# Reading a minibinder's interface with a Protofrankia protein

The target is a Protofrankia protein annotated as containing the N-terminal domain of a type I restriction enzyme R protein; the sequence here may be one domain of it.

Target sequence: MERAVANTDEVESGAPDPDAPLESIAEDEIFDYITGRPVKQTEKEKVRQRVARALFHEYGIAVDDMQPDFPIPAGAGAERRRVRKADIAVFAHEASHTVENLRRVVVCKPEPKTTKVAKIRSHEQAQKDLDELQELMGYEDLPQLRYGLWTNDHDLFFLYKDVHRFGVNFEPRADWPLADESVGSRSVGRLHGPAAPRRGVQAEDQLPALSQLHPR

Starting binder, a 68-residue minibinder with two helices: QRMSRRELRREIRNIRRRIARLEAEWQRDVAAARSSGNRPGYRRISRFYRKRLDKLYEQLNRLLRQLR

Predicted structure:
Amino acid sequence: MERAVANTDEVESGAPDPDAPLESIAEDEIFDYITGRPVKQTEKEKVRQRVARALFHEYGIAVDDMQPDFPIPAGAGAERRRVRKADIAVFAHEASHTVENLRRVVVCKPEPKTTKVAKIRSHEQAQKDLDELQELMGYEDLPQLRYGLWTNDHDLFFLYKDVHRFGVNFEPRADWPLADESVGSRSVGRLHGPAAPRRGVQAEDQLPALSQLHPR
Amino acid sequence: QRMSRRELRREIRNIRRRIARLEAEWQRDVAAARSSGNRPGYRRISRFYRKRLDKLYEQLNRLLRQLR
């Protein structure tokens, strides 16, 4: 109960204070829900703002436990020059914003321009989207990271990082746990699929719910 | 159309109050659905609130741009 109360404290939220000083913004800016500062308005940024609000109101994740544009350590090898960032990082409640405390990551993409495009997704495209999220989550120095979300505000791809003694498996999920739910307990018993899924390929075989996330 | 600065300040305050009220309602409705174990239900609840909040934030941003 105490954690839920802390997660519902509107004083901690990014929601606007009706009595806050009036600050103008530029024509190409919006306020960032997480930091409270102006950011450039792009289609991707609009998605990030909507997701940030949903993380707080739907999942109970405190705004102070979120950080936009969090850098993910580069892996060894060919990708070390590319700085990867989580569009939203979620940390352990009231913890410092470090890789050791990182629990969840979000990849945000611009909203599709038409609903036809959002409704017509190939398995190949869905797999590429999950591969991108999986690559972000798979860097070796992320010891506590378990949950990922890829979204363009029409599609929601949830990924669970199942860490065990002999390696890591990535498993598609229908949702994330709420902030006050135990990490991973509900999902472990249900993930033995009909054919022990292979990493990367399994995402294609287990995306039966993609269309159910489109608004009508 | 064009509002005076006093009118803008009043409208911005009103929109901020509406946003705060709607967000509190969202959290309350999700908490109720969560307590009943109705997980698909709170997704529908969240879609309703996201749409309405998106409109209010757009309206707020338009008013804030006019303060210049």

The site spans a long target loop containing P16, D19 and L22, strand residues around F31, and a helix bearing R50, R53, H57 and E58. All structures and binding changes here come from computational modelling, not measurement.

Edits always refer to binder residues. Each mutant is built on and compared with the baseline, the best design so far.

## 1. Y42R

What is the expected binding outcome of Y42R?

Result: Probably unchanged binding. On helix 2, Y42 rests against target E58, whereas arginine only grazes target L178. The pose shifts, and binder D54 stops packing against target R50. The aromatic ring appears dispensable.

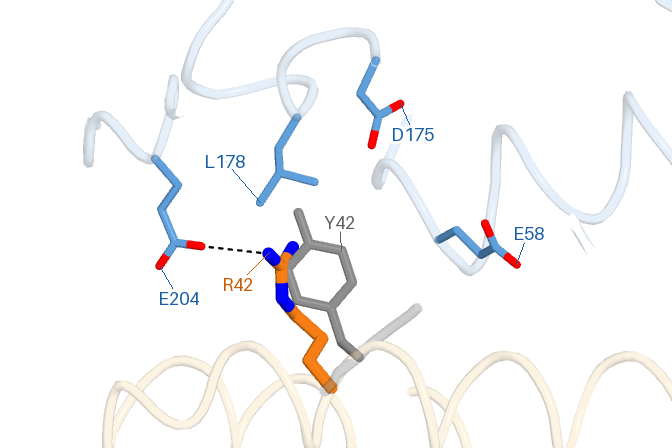
Y42R near target E58, D175 and L178, with the old side chain gray, the new one orange and target residues blue. Throughout, dashed lines are the polar contacts of just the one model drawn; some don't hold up in repeat predictions, and the text doesn't count them.

## 2. Q27S

Is Q27S expected to increase the binder's affinity for the target?

Result: Yes, an increase is expected. Q27, on helix 1, lies against target F56 and H57. Serine gives up that packing but hydrogen bonds to H57, suggesting that a short polar side chain suits the histidine better. Q27S joins the baseline.

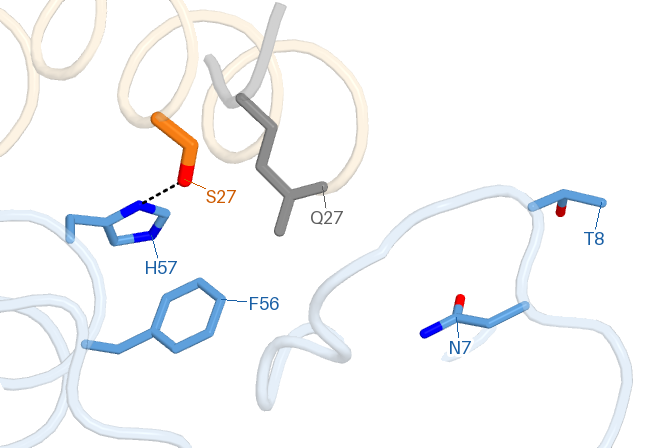
Q27S with target F56 and H57.

## 3. R43P

What is R43P likely to do to binding?

Result: Likely nothing. In this comparison, neither arginine nor proline at this helix 2 position keeps a steady target contact. Proline usually disrupts helices, but may be tolerated this near the start of one.

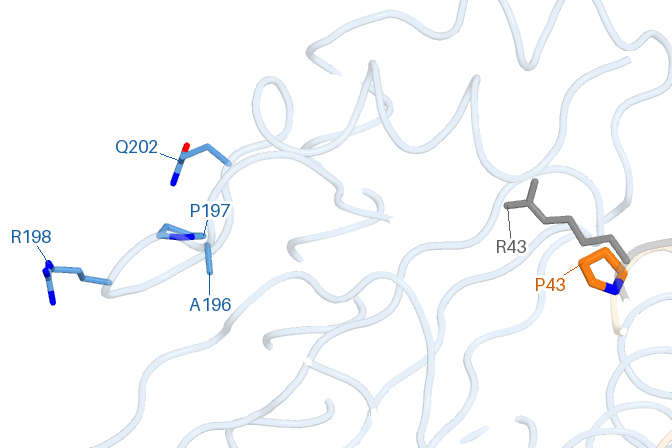
R43P with target P197, R198 and Q202.

## 4. A32G

Might the A32G mutant be expected to bind more poorly?

Result: No; binding should be similar. Neither residue at this helix 1 position makes lasting contact with the target. The pose moves, but the lost methyl group seems unimportant to the interface.

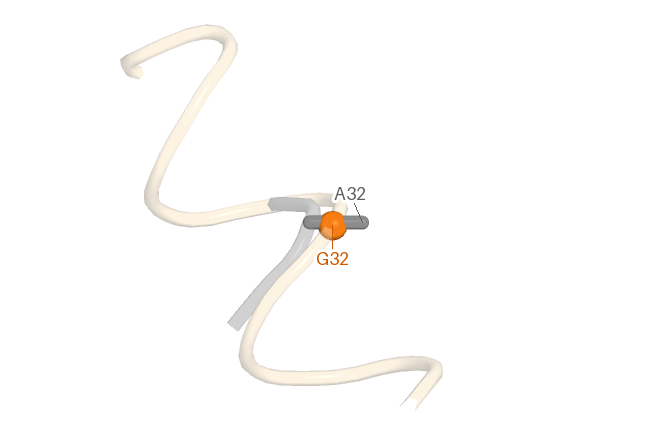
A32G, with no target residue close enough to draw.

## 5. Y42F

What is the expected effect of Y42F on binding?

Result: Probably none. Phenylalanine lies against target E58 as tyrosine does, so the hydroxyl seems to add little. The salt bridge from binder R50 to target D153 disappears without evident cost.

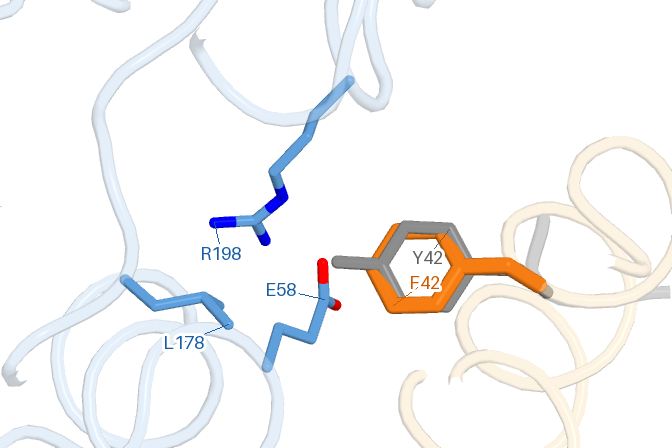
Y42F with target E58, L178 and R198.

## 6. W26F

Is W26F expected to raise affinity?

Result: No; a decrease is expected. W26, on helix 1, covers target R53 and H57, but phenylalanine reaches only H57. Binder E23 also loses its packing with target A15 and Y33. The smaller ring probably leaves this patch underfilled.

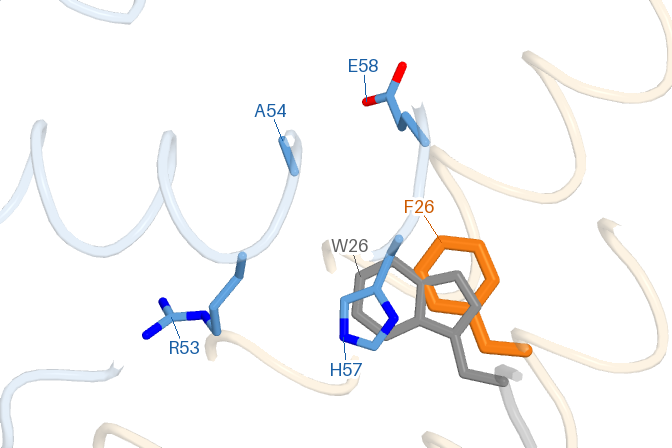
W26F with target R53, A54, H57 and E58.

## 7. R34W + L64H

What is R34W + L64H likely to do to binding?

Result: Likely enhance it. On helix 1, R34 touches target L178 and hydrogen bonds to the E58 backbone. Tryptophan drops that bond and lies against both L178 and L207, a nonpolar match for its ring.

On helix 2, H64 retains the leucine's packing with target I25 and F31, adding a hydrogen bond to the target E23 backbone and a backbone-to-backbone bond with I25. As the pose shifts, binder R16 gains contacts with target A20 and P21, while binder E23 and N61 lose some packing. Neither edit can be credited alone, and both enter the baseline.

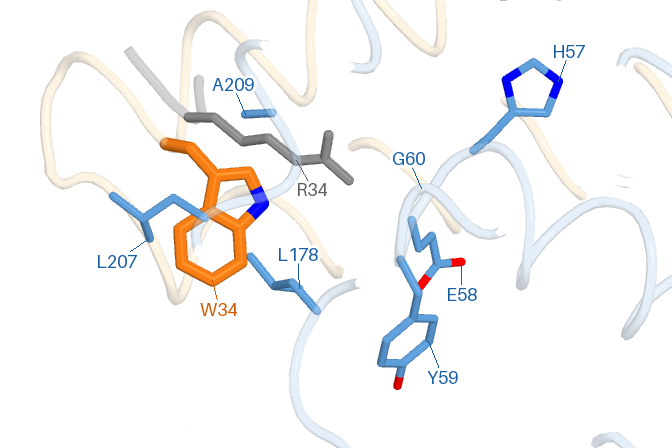
R34W with target E58, L178 and L207.

## 8. L60K

Might the L60K mutant be expected to bind more poorly?

Result: Yes, much poorer binding is expected. L60, on helix 2, only brushes target P16. Lysine presses against it, the pose shifts, and binder E23 stops packing against target Y33. A plausible cause is the cost of placing a charge in nonpolar surroundings.

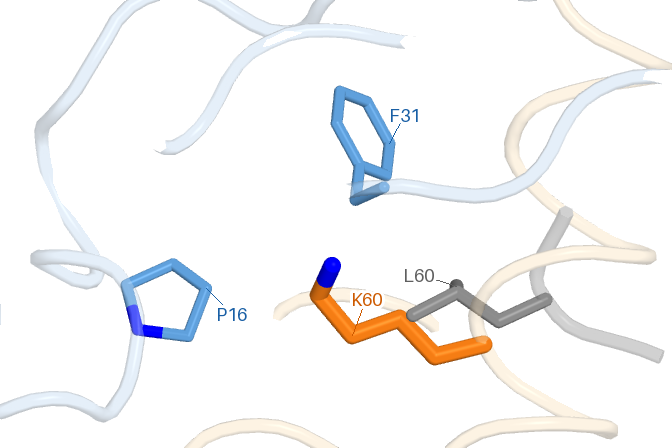
L60K with target P16 and F31.

## 9. E23K + W26F

What is the expected binding outcome of E23K + W26F?

Result: Probably greatly diminished binding. On helix 1, E23 nestles against target Y33 and H57 and hydrogen bonds to both, while W26 covers target R53, H57 and E58. The mutant cannot be placed reliably on the target, so its contacts are unknown. Charge reversal plausibly breaks those hydrogen bonds, compounding the smaller ring's effect, but E23K is not tested alone.

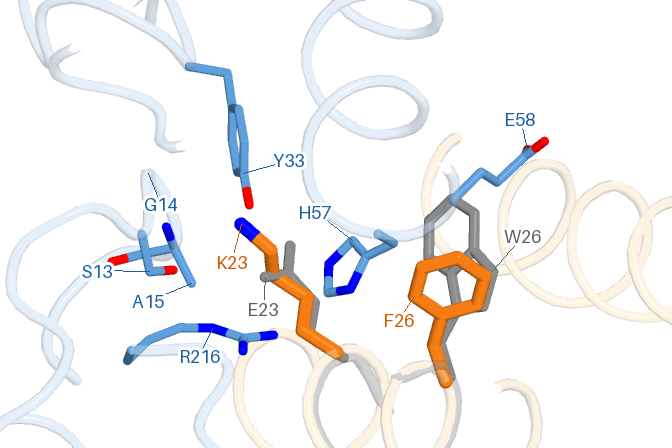
E23K + W26F laid onto the baseline pose, with target Y33, H57 and E58.

## 10. L67F

Is L67F expected to increase affinity?

Result: No; no change is expected. In the binder's C-terminal tail, leucine touches target L22 and S24, and phenylalanine touches target L22 and E23. In the shifted pose, binder E23 gains target A15, while binder R16 loses contacts with A20 and P21. Either nonpolar side chain seems adequate.

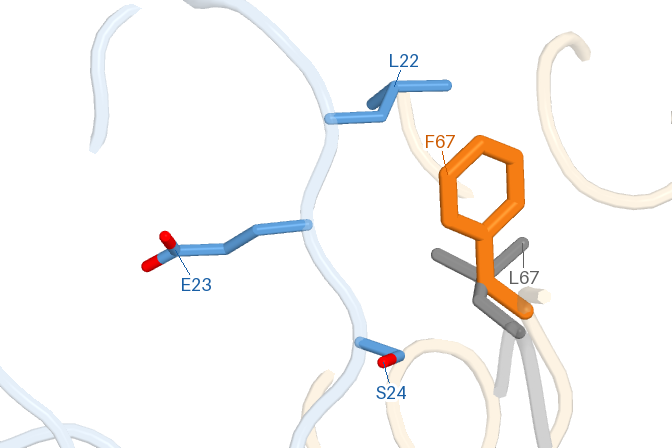
L67F with target L22, E23 and S24.

## 11. S46W + Y57N

What is S46W + Y57N likely to do to binding?

Result: Likely diminish it. Both edits are on helix 2. S46 sits against target E58, whereas tryptophan reaches target A54 and L156. Y57 spans target P16, Y33 and R53, but asparagine scarcely reaches R53.

The pose shifts, adding loop contacts for binder R13 and R16 but breaking salt bridges from binder R50 to target E58 and binder D54 to target R53. Added bulk at 46, the missing ring at 57, or both could be responsible.

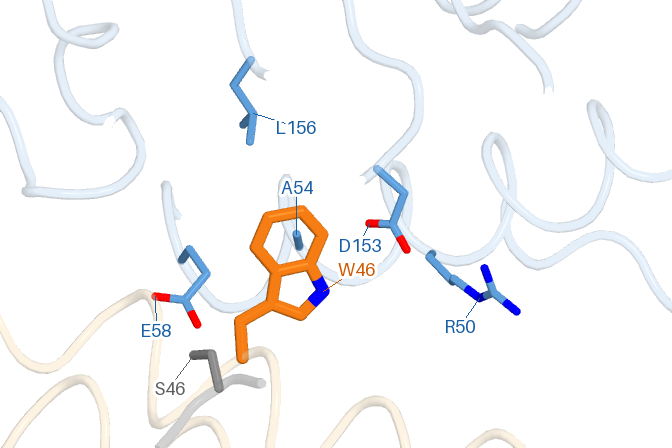
S46W with target A54, E58 and L156.

## 12. R50Q

Might the R50Q mutant be expected to bind more poorly?

Result: No; it should bind better. Binder R50, on helix 2, forms salt bridges with target E58 and D153. Glutamine instead lies along target R50 and R53, hydrogen bonding to the former's backbone and to R53. A neutral amide probably suits these positive neighbours better than another arginine.

With the pose shifted, binder R13 engages target P18 and D19, although binder W26, Y57 and N61 shed some contacts. R50Q joins the baseline.

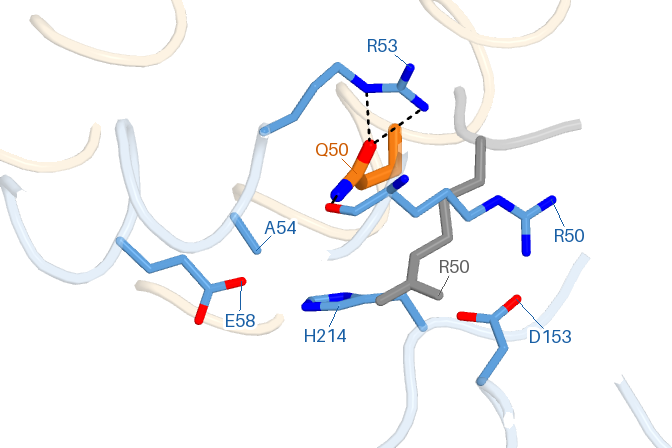
R50Q with target R50, R53, E58 and D153.

## 13. K51R

What is the expected binding outcome of K51R?

Result: Probably unchanged binding. This helix 2 swap preserves the charge, and neither side chain engages the target steadily. Elsewhere, binder E23 gains a hydrogen bond to target S13, while H64 loses its backbone bond to target I25.

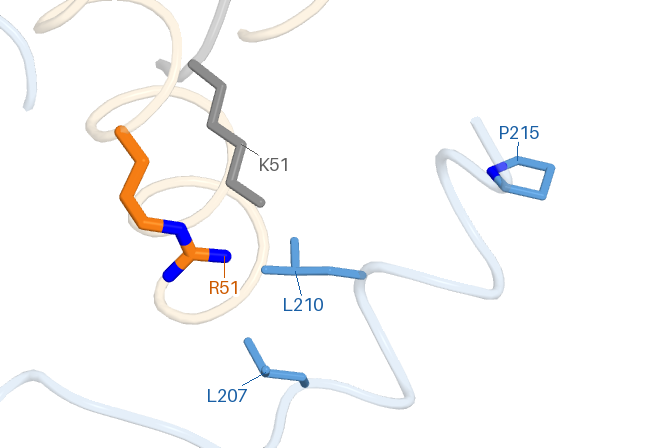
K51R with target L207, L210 and P215.

## 14. W26F + V30M

Is W26F + V30M expected to increase affinity?

Result: No; no change is expected. Phenylalanine keeps target H57 but loses the tryptophan's contacts with R53 and A54. One turn along helix 1, valine only skims H57, whereas methionine reaches target E58. Binder Y57 gains target Y33, and Y42 loses a hydrogen bond to target D175. Methionine may compensate for the smaller ring, though the baseline has also changed since mutant 6.

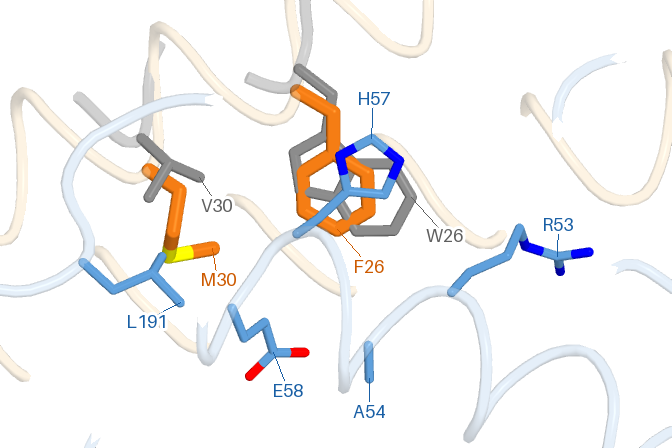
W26F + V30M with target R53, A54, H57 and E58.

## 15. L60F

What is L60F likely to do to binding?

Result: Likely nothing. Phenylalanine exchanges a glancing contact with target P16 for packing against F31. In the shifted pose, binder N61 gains a hydrogen bond to the F31 backbone, while R13 and H64 lose loop contacts. Taken with L60K, this suggests that position 60 tolerates bulk better than positive charge.

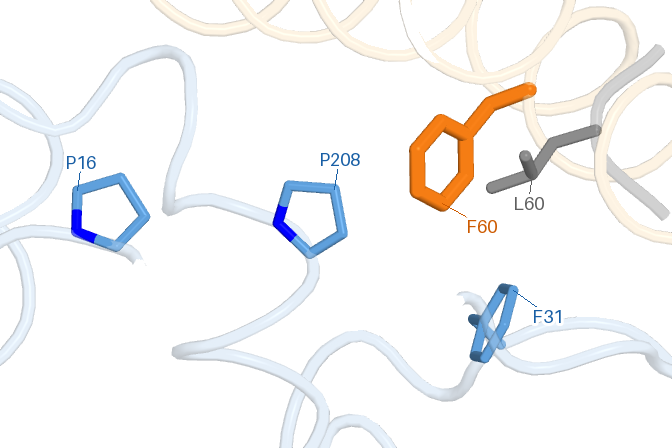
L60F with target P16 and F31.

## 16. Y42L

Might the Y42L mutant be expected to bind more poorly?

Result: No; binding should be similar. Y42 now touches target E58 and hydrogen bonds to D175, while leucine makes no steady contact. Binder I19 gains target P16, and R16 loses its bond to the P21 backbone. Position 42 again appears to contribute little.

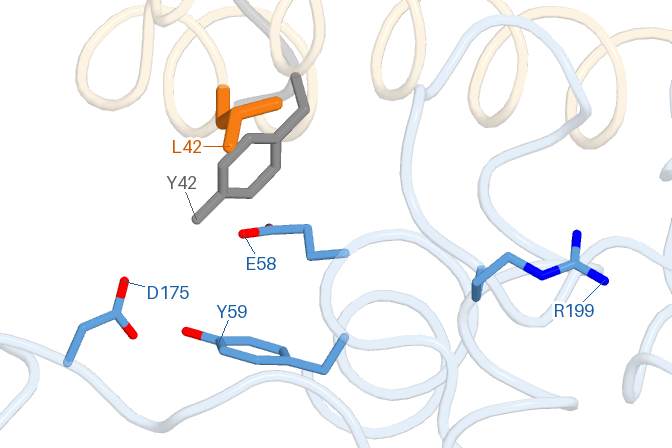
Y42L with target E58, Y59 and D175.

## 17. R13Q + Y57F

What is the expected binding outcome of R13Q + Y57F?

Result: Probably unchanged binding. On helix 1, glutamine forfeits the arginine's packing with target P18 and salt bridge to D19. At 57, phenylalanine keeps target R53 and trades P16 for Y33. The pose shifts, and binder R16 loses contacts with target P18 and A20. The contacts do not explain why these losses are tolerated.

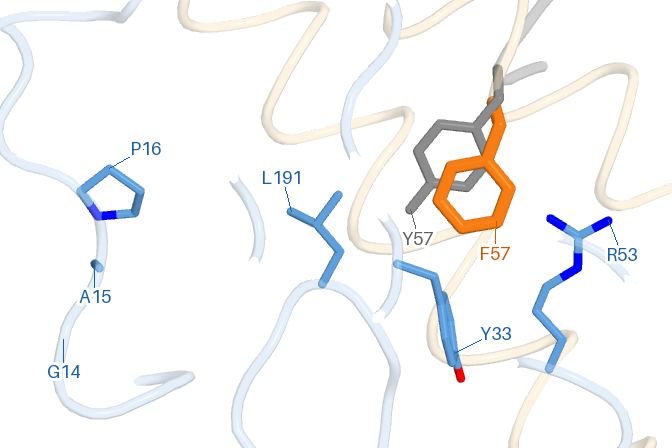
Y57F with target P16, Y33 and R53.

## 18. Q50M + Y57F

Is Q50M + Y57F expected to increase affinity?

Result: No; a decrease is expected. Methionine lies against target R50, R53 and A54 but lacks the glutamine's hydrogen bonds. F57 again trades target P16 for Y33, and binder R16 and E23 lose loop contacts as the pose shifts. Since Y57F is tolerated in mutant 17, the missing amide is the likelier cause, though neither edit is isolated.

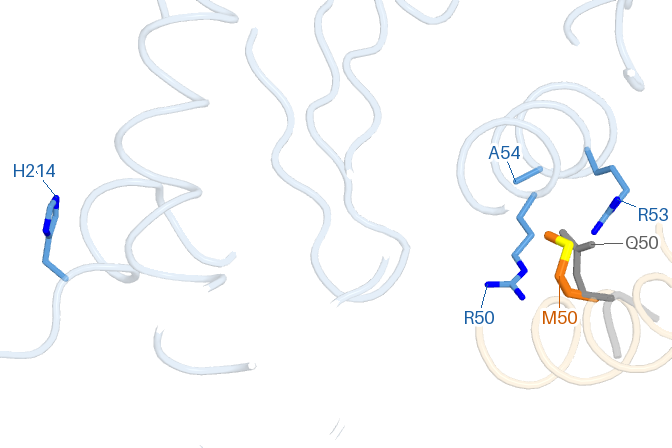
Q50M with target R50, R53 and A54.

## The resulting design

The best design carries Q27S + R34W + L64H + R50Q. It is predicted to bind far better than the starting binder, with a confidently modelled interface.

Final sequence: QRMSRRELRREIRNIRRRIARLEAEWSRDVAAAWSSGNRPGYRRISRFYQKRLDKLYEQLNRLHRQLR

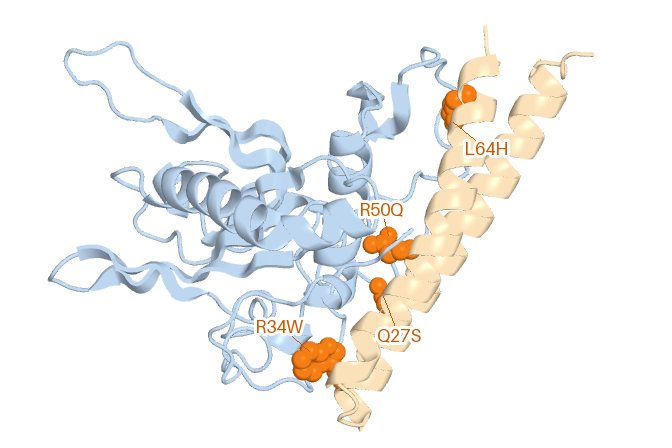
The final complex, with the target pale blue, the binder pale orange and side chains that differ from the start as orange spheres.

## What this target wants

Around target H57, the predictions favor hydrogen-bonding partners, binder S27 and E23, beside the broad ring of W26. Next to target R50 and R53, they favor a neutral polar side chain, Q50, with D54 supplying salt bridges and an aromatic ring retained at 57. W34 against target L178 and H64 against I25 and F31 are favored as a pair. Binder R16, N61 and R65 also contact the target's loop and strand, but are untested.

Binder positions 32, 42, 43, 51 and 67 tolerate the edits tried, and 60 accepts either leucine or phenylalanine. The predictions argue most strongly against L60K and E23K + W26F, and also against W26F alone, S46W + Y57N and Q50M + Y57F.